# A minibinder for a dinitrogenase iron-molybdenum cofactor biosynthesis domain-containing protein

Target, from Eubacteriales: MKIAIPYADGLVFQHFNEASLFKIYTVDDFDILSSGLVTISQGTPAQTAESLREQGVNVVICGNIGVASLLNLQDAKIQVMGGAYGEADAQVESFLNGQLHFETKESRREQKDGESNGNVSACGSTQCF

Starting binder: QSELEILEEIAEEILEEEFGDYIDYIYEADAEAQEDDDYEAYNFQFDMRKASKSIRAKLQALGIKISENTIYLFLLNLLIKKARKKKQ

The predicted pose of the binder on its target:
Amino acid sequence: MKIAIPYADGLVFQHFNEASLFKIYTVDDFDILSSGLVTISQGTPAQTAESLREQGVNVVICGNIGVASLLNLQDAKIQVMGGAYGEADAQVESFLNGQLHFETKESRREQKDGESNGNVSACGSTQCF
Amino acid sequence: QSELEILEEIAEEILEEEFGDYIDYIYEADAEAQEDDDYEAYNFQFDMRKASKSIRAKLQALGIKISENTIYLFLLNLLIKKARKKKQ
């Protein structure tokens, strides 16, 4: 799964429609596998959404986002997590931790039956989501 | 009486009471195929975060644990669905 954040100096850049720099995270279950900076050519909301879709992005975490951008991302099958601010890495971790609550309330013992080397597969570790 | 049905009930009420203007903005933007963002729409994302925190607190009082991020995604998808349903 790939998560994109409009990015400036470690932080969530607050104006999605003006963003050209994105930090794209490749995540597996609840771990960040890799991340990198990608420049997306500025254009219309439709062009930006298409570029993110071509990058394989599934989720956008952002602060402010306008309706045209929101609808184009939704139409490209990209989930939008707006109203975020602060450290981009922390927002990704918060998003991944937020998925843990569907399966179990006991939580976050970090007792994963994770596979080796940190590439955590979805082997029934839903309680860790 | 599933947890998601309870969430949906609370979310519907809040969207109808507090987010009607945003539903109208989204409806008009979608209907007119707006190419540029409307600056007023920037504010509703943070209002939805505030609503998501409120909903989470209500659910916790009922013994239901659903994350704030899951509630936010549910609320956003429901908001868009309501705006597009008006389109007919």

All structures and binding effects described here are computed, and none has been measured.

## Helix 2 and its surroundings

The first mutant changes binder leucine 4 to asparagine, alanine 41 to methionine, leucine 76 to methionine and arginine 84 to histidine. Under these substitutions, predicted affinity stays about level with that of the parent, the best design so far. The binder shifts, and Met41 in helix 2 rests against the target's Gly66 and Val67. In helix 3, Met76 gives up contact with target Val80, and His84 loses the salt bridge to target Asp75. Gains and losses may cancel, and the starting binder remains the parent.

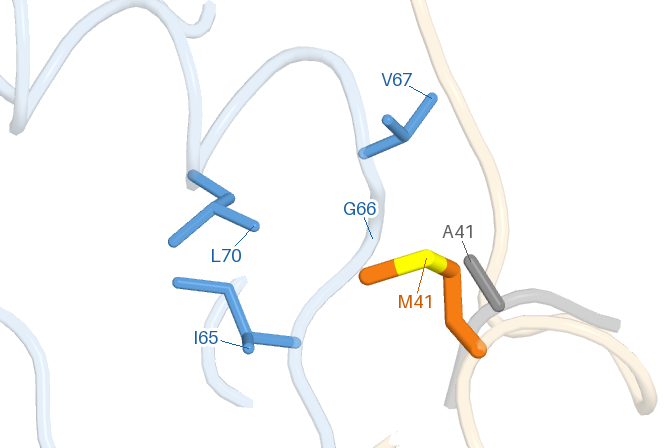
Alanine 41 to methionine near target Ile65, Gly66, Val67 and Leu70, with the old side chain gray, the new one orange and target residues blue. Only one of the repeated predictions is pictured each time, with dashes for its possible hydrogen bonds; the text counts only contacts that most of the models share.

For this binder, changing glutamate 35 to aspartate, alanine 41 to serine, glutamine 45 to tyrosine and phenylalanine 46 to tyrosine is predicted to help binding greatly. In the shifted complex, loop residue Asp35 hydrogen-bonds to the target's Asn17, Ser69 and the backbone of Ala68, where the longer glutamate made only glancing contact. Ser41 bonds to target Asn64. Tyr45 keeps the packing on target Ile65 and Gly82 and adds a bond to the Ile65 backbone, while Tyr46 loses the phenylalanine's contacts. The added polar bonds plausibly explain the gain, though no substitution can be credited alone. This mutant becomes the parent.

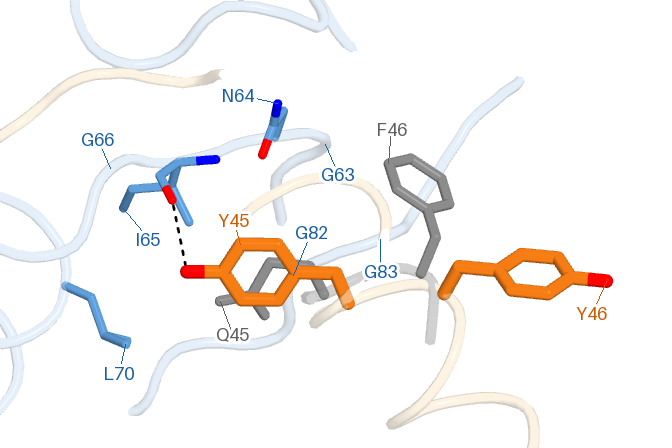
Glutamine 45 to tyrosine and phenylalanine 46 to tyrosine, with target Gly63 to Gly66, Leu70, Gly82 and Gly83.

## The binder's loop and helix 3

The arginine 84 to methionine mutant is predicted to bind less tightly than the parent. Near the end of helix 3, the arginine lies against target Leu71 and pairs with target Asp75, whereas uncharged methionine only brushes Leu71. The salt bridge probably contributes, although the first mutant lost it without net cost amid other changes. Arg84 stays.

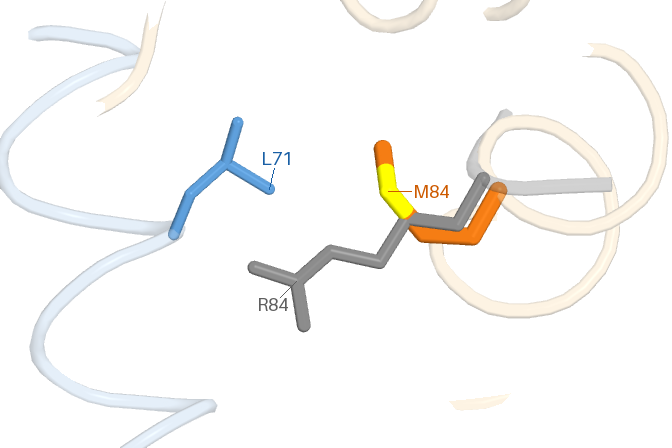
Arginine 84 to methionine near target Leu71, with the old binder laid onto the new pose.

With aspartate 37 to histidine and glutamate 68 to serine, the modelled hold on the target loosens sharply. Asp37, in the loop, hydrogen-bonds to the target's His15 and, through its own backbone, to Asn64. The bulkier histidine loses these bonds, the binder moves, and neighbouring Asp35 loses contacts too. Position 68 had little contact to give up, so the loop is the likelier cause. Neither substitution is kept.

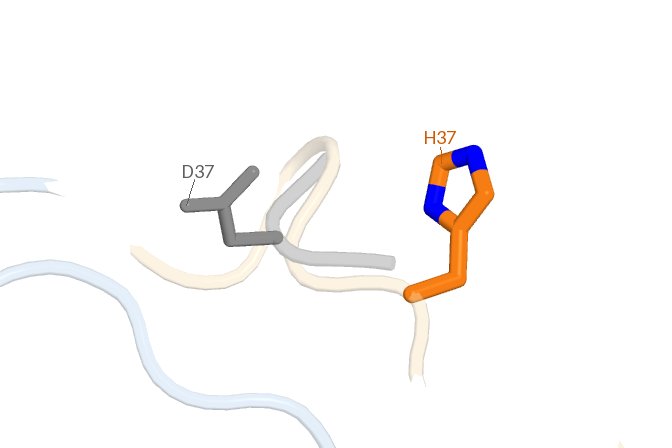
Aspartate 37 to histidine, with the old binder laid onto the new pose and no target residue near enough to draw.

Under asparagine 69 to proline, computed affinity moves upward. At the start of helix 3, the asparagine touches target Met81 and Phe95, and proline extends that packing to Gly98, Gln99 and Leu100. The binder's adjacent Glu68 also gains hydrogen bonds to the backbone of target Gly98 and Leu100. Proline is well tolerated in a helix's first turn, and its rigid, nonpolar ring seems to suit this hydrophobic patch. The mutant is the new parent.

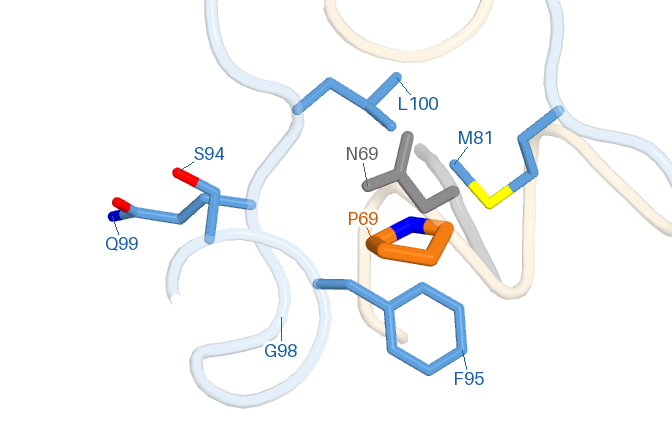
Asparagine 69 to proline among target Met81, Ser94, Phe95, Gly98, Gln99 and Leu100.

Combining aspartate 37 to threonine, tyrosine 39 to asparagine, lysine 53 to serine and tyrosine 72 to histidine is expected to hinder binding. Thr37 still touches target Asn64 and Ile65 but no longer bonds to His15 or Asn64. Ser53 in helix 2 and His72 in helix 3, both shorter than the residues they replace, lose bonds to the backbone of target Leu100 and Gly82, respectively. Position 39 had hardly any contact. The cost cannot be apportioned, and the parent stands.

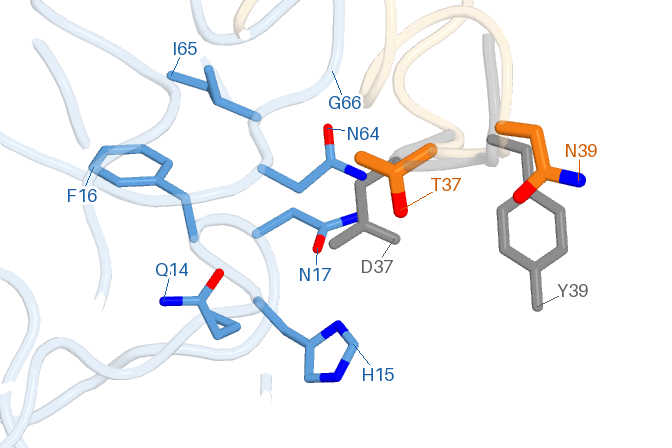
Aspartate 37 to threonine and tyrosine 39 to asparagine, with target Gln14 to Asn17 and Asn64 to Gly66.

A mutant carrying leucine 73 to isoleucine and arginine 84 to glutamate is predicted to bind far less tightly than the parent. Ile73 meets the same target strand residues as leucine, Gln79 and Met81, although its branched side chain is less suited to a helix. Glu84 loses contact with target Leu71 and Asp75, and its negative charge may be repelled by that aspartate. Both substitutions are dropped.

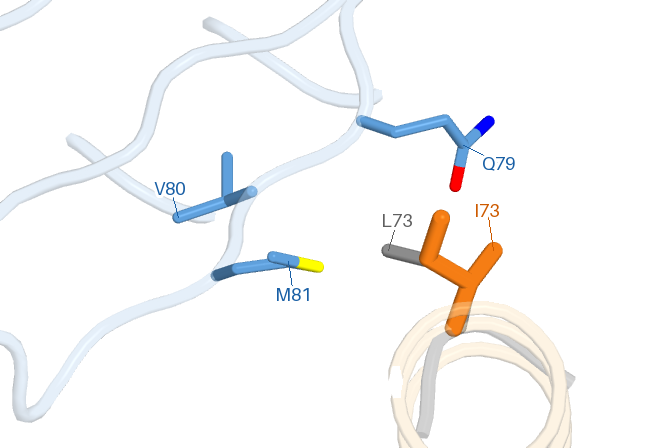
Leucine 73 to isoleucine beside target Gln79, Val80 and Met81.

With tyrosine 39 to threonine, the predicted hold is essentially unchanged. This helix 2 tyrosine only grazes target Thr126, and threonine makes no lasting contact, so the position appears peripheral. The parent keeps Tyr39.

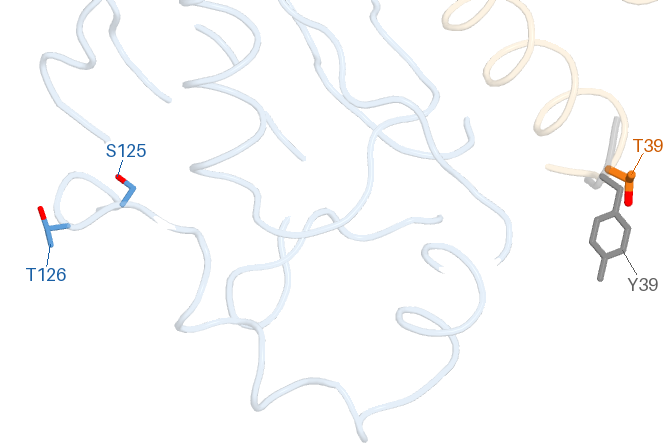
Tyrosine 39 to threonine near target Ser125 and Thr126.

## Charged residues of helix 2 and the loop

Under arginine 49 to isoleucine, computed affinity falls steeply. From helix 2, the arginine hydrogen-bonds to the backbone of target Gly82, Gly83 and His101. Isoleucine still packs against target Gly83, Leu100 and Phe102, but its side chain cannot donate a hydrogen bond, and the binder's loop contacts also rearrange. Packing alone seems insufficient here, and Arg49 is retained.

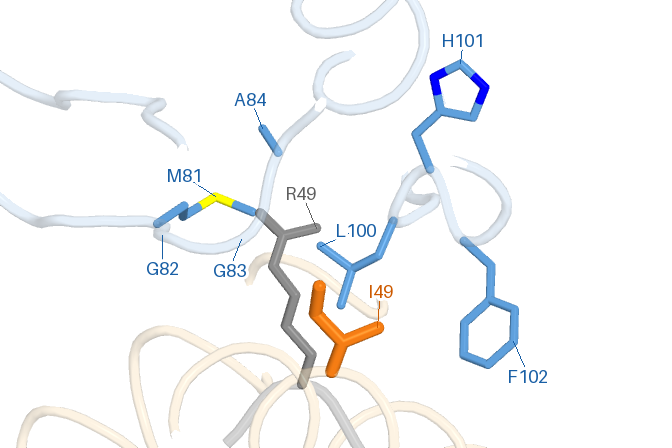
Arginine 49 to isoleucine, with target Met81 to Ala84 and Leu100 to Phe102.

For this binder, aspartate 37 to glutamate together with tyrosine 45 to methionine is predicted to hinder binding. The longer Glu37 keeps the bond to target His15 and reaches the backbone of Phe16 and Asn17. Met45 still touches target Gly82 but loses both the packing and the hydrogen bond at Ile65. That loss may outweigh any benefit in the loop, and the pair is not adopted.

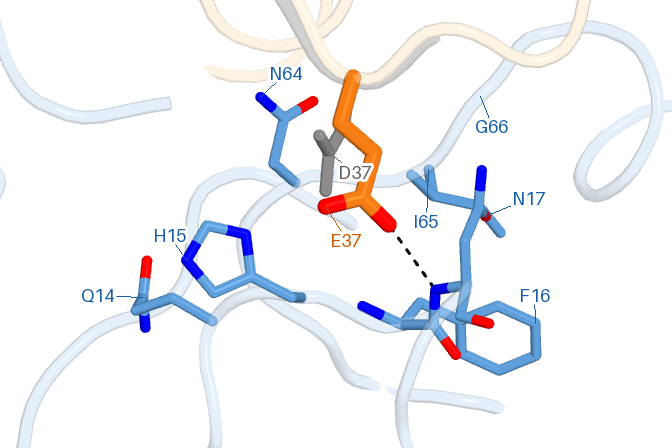
Aspartate 37 to glutamate, with target Gln14 to Asn17 and Asn64 to Gly66.

The mutant with alanine 29 to glutamate and arginine 49 to lysine is expected to bind much more weakly than the parent. Glu29 in helix 1 still touches target Val67, though it brings a charge to a nonpolar contact. Lys49 preserves the positive charge and the bond to target Gly83 but loses those to Gly82 and His101. As with isoleucine, this suggests a need for arginine's broad, hydrogen-donating guanidinium group, though Glu29 may share the cost. The parent is unchanged.

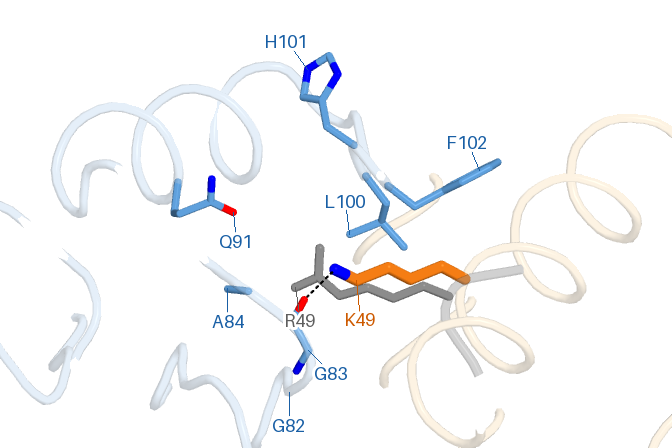
Arginine 49 to lysine, with target Gly82 to Ala84, Gln91 and Leu100 to Phe102.

With aspartate 37 to glutamate and lysine 53 to glutamate, the modelled hold tightens. Glu37 bonds to the target's His15 and Asn17 and to the backbone of Phe16 and Asn17, this time with Tyr45 still present on the binder. Glu53 gives up the lysine's bond to target Leu100 and only skims Phe102. The contacts point to Glu37 as the source of the gain, but an effect of the charge reversal at 53 cannot be excluded. Both pass into the new parent.

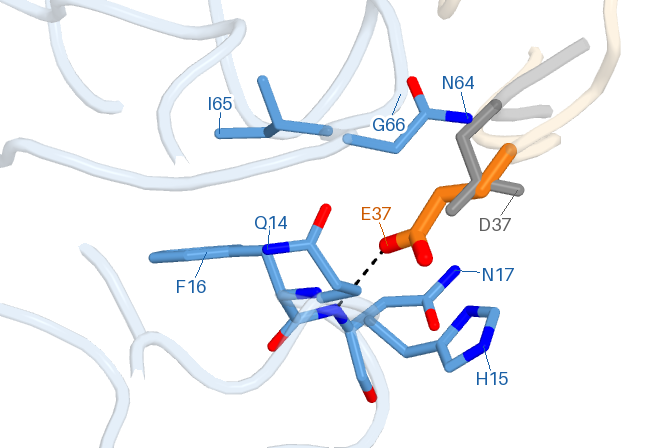
Aspartate 37 to glutamate beside target His15, Phe16, Asn17, Asn64 and Ile65.

Under tyrosine 22 to phenylalanine, aspartate 30 to valine, glutamate 37 to alanine and aspartate 38 to glutamate, predicted affinity drops markedly. Ala37 abandons the site around target His15, Phe16 and Asn17, and Glu38 takes over most of its bonds. Meanwhile, binder Gln34 and Asp35 lose their bonds to target Ala68, and Val30 makes poorer contact with target Leu71. Position 22 remains outside the interface. Filling the site from the next position may distort the loop, and none of these substitutions is kept.

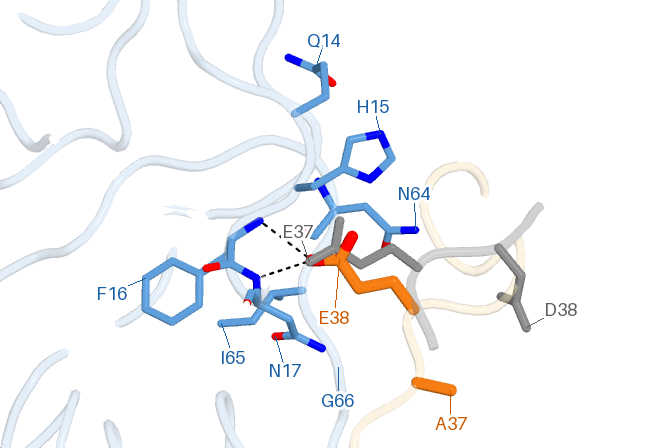
Glutamate 37 to alanine and aspartate 38 to glutamate near target Gln14 to Asn17 and Asn64 to Gly66, with the old binder laid onto the new pose.

## The start of helix 3

Changing glutamate 68 to valine and proline 69 to leucine is predicted to hinder binding severely. Val68 still touches target Gln99 and Leu100 but lacks the bonds to the Gly98 and Leu100 backbone. Leu69 keeps target Met81, Phe95 and Gly98 while losing Gln99 and Leu100, and the binder shifts. The parent is retained.

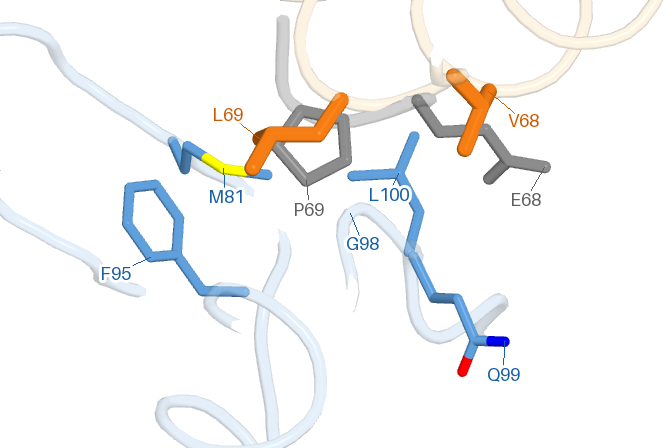
Proline 69 to leucine and glutamate 68 to valine, with target Met81, Phe95 and Gly98 to Leu100.

The mutant with only proline 69 to leucine is also computed to bind far less tightly than the parent, so this substitution suffices for a large loss. The binder again moves, and its Glu68 and Arg49 lose bonds to target Gly98 and Gly82, respectively. Since proline outperforms both polar asparagine and nonpolar leucine, its compact shape and fixed backbone probably matter more than hydrophobicity. Pro69 stays.

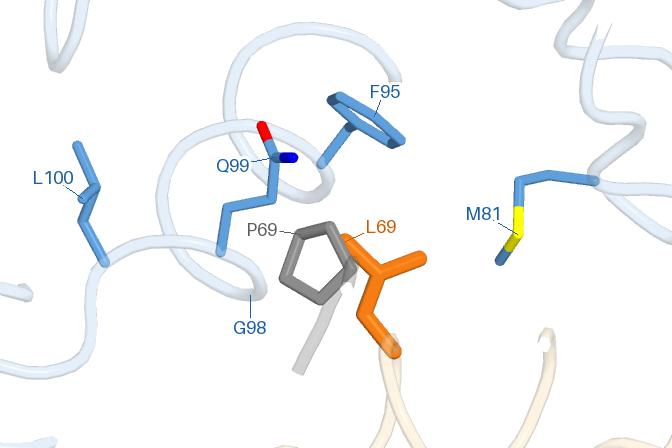
Proline 69 to leucine among target Met81, Phe95, Gly98, Gln99 and Leu100.

With tyrosine 22 to lysine, asparagine 43 to threonine, serine 52 to arginine and glutamate 68 to aspartate, the predicted hold loosens greatly. No reliable bound arrangement emerges, so contacts cannot explain the result. In the parent, Glu68 is the only one of these residues well engaged with the target, and Ser52 lies close to target Leu100. A shorter acid or a bulky arginine might disturb that region, but this is conjecture. The mutant is set aside.

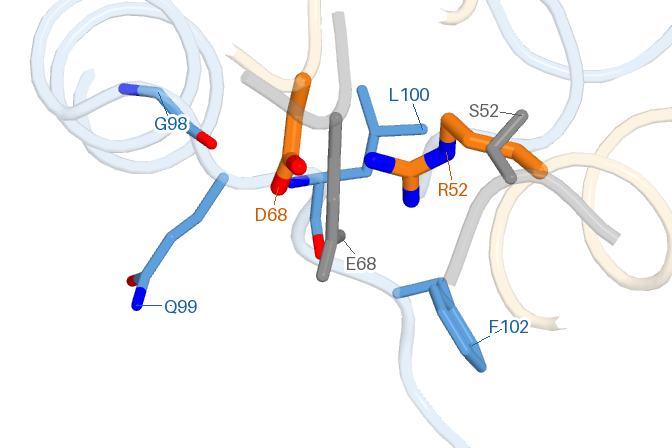
Glutamate 68 to aspartate and serine 52 to arginine near target Gly98, Gln99, Leu100 and Phe102, with the mutant laid onto the parent's pose.

## The complete interface

The best design is the last parent, which carries Asp35, Glu37, Ser41, Tyr45, Tyr46, Glu53 and Pro69. It is predicted to bind far more tightly than the starting binder, through a confidently modelled interface.

Final binder: QSELEILEEIAEEILEEEFGDYIDYIYEADAEAQDDEDYESYNFYYDMRKASESIRAKLQALGIKISEPTIYLFLLNLLIKKARKKKQ

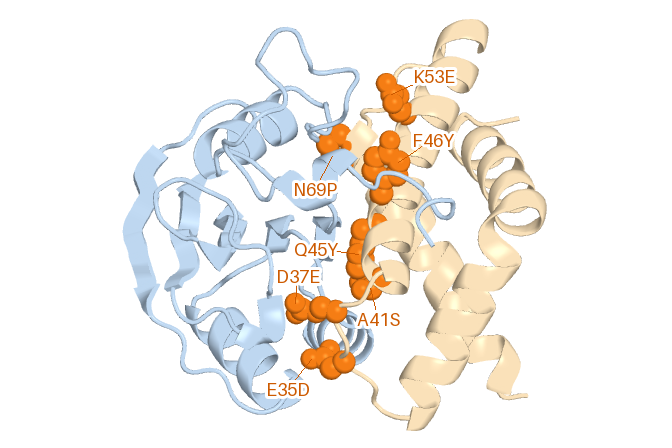
The whole final complex, with the target pale blue, the binder pale orange and side chains that differ from the start as orange spheres.

The predictions favor a binder that satisfies the target's exposed backbone and packs against the nonpolar patches around it. In the loop, they favor aspartate at 35, facing target Ala68 and Ser69, and glutamate at 37, facing His15 to Asn17. In helix 2, they favor serine at 41 for target Asn64 and tyrosine at 45 for Ile65. These preferences come from combined substitutions, so their individual weights are uncertain.

Single substitutions give firmer support to arginine at 49 against the target's Gly82 and His101 backbone, proline at 69 against Met81, Phe95 and Leu100, and arginine at 84 beside Asp75. Glutamate at 68 and tyrosine at 72 add backbone bonds, while binder Ile26, Leu76 and Ile80 cover the target's Val67, Leu70 and Leu71. Position 39 appears tolerant.

The predictions argue against isoleucine at 49, leucine at 69 and methionine at 84. With less certainty, they also disfavor lysine at 49, an acid at 84, methionine at 45, and removing the acid from 37 or relying on position 38 to replace it.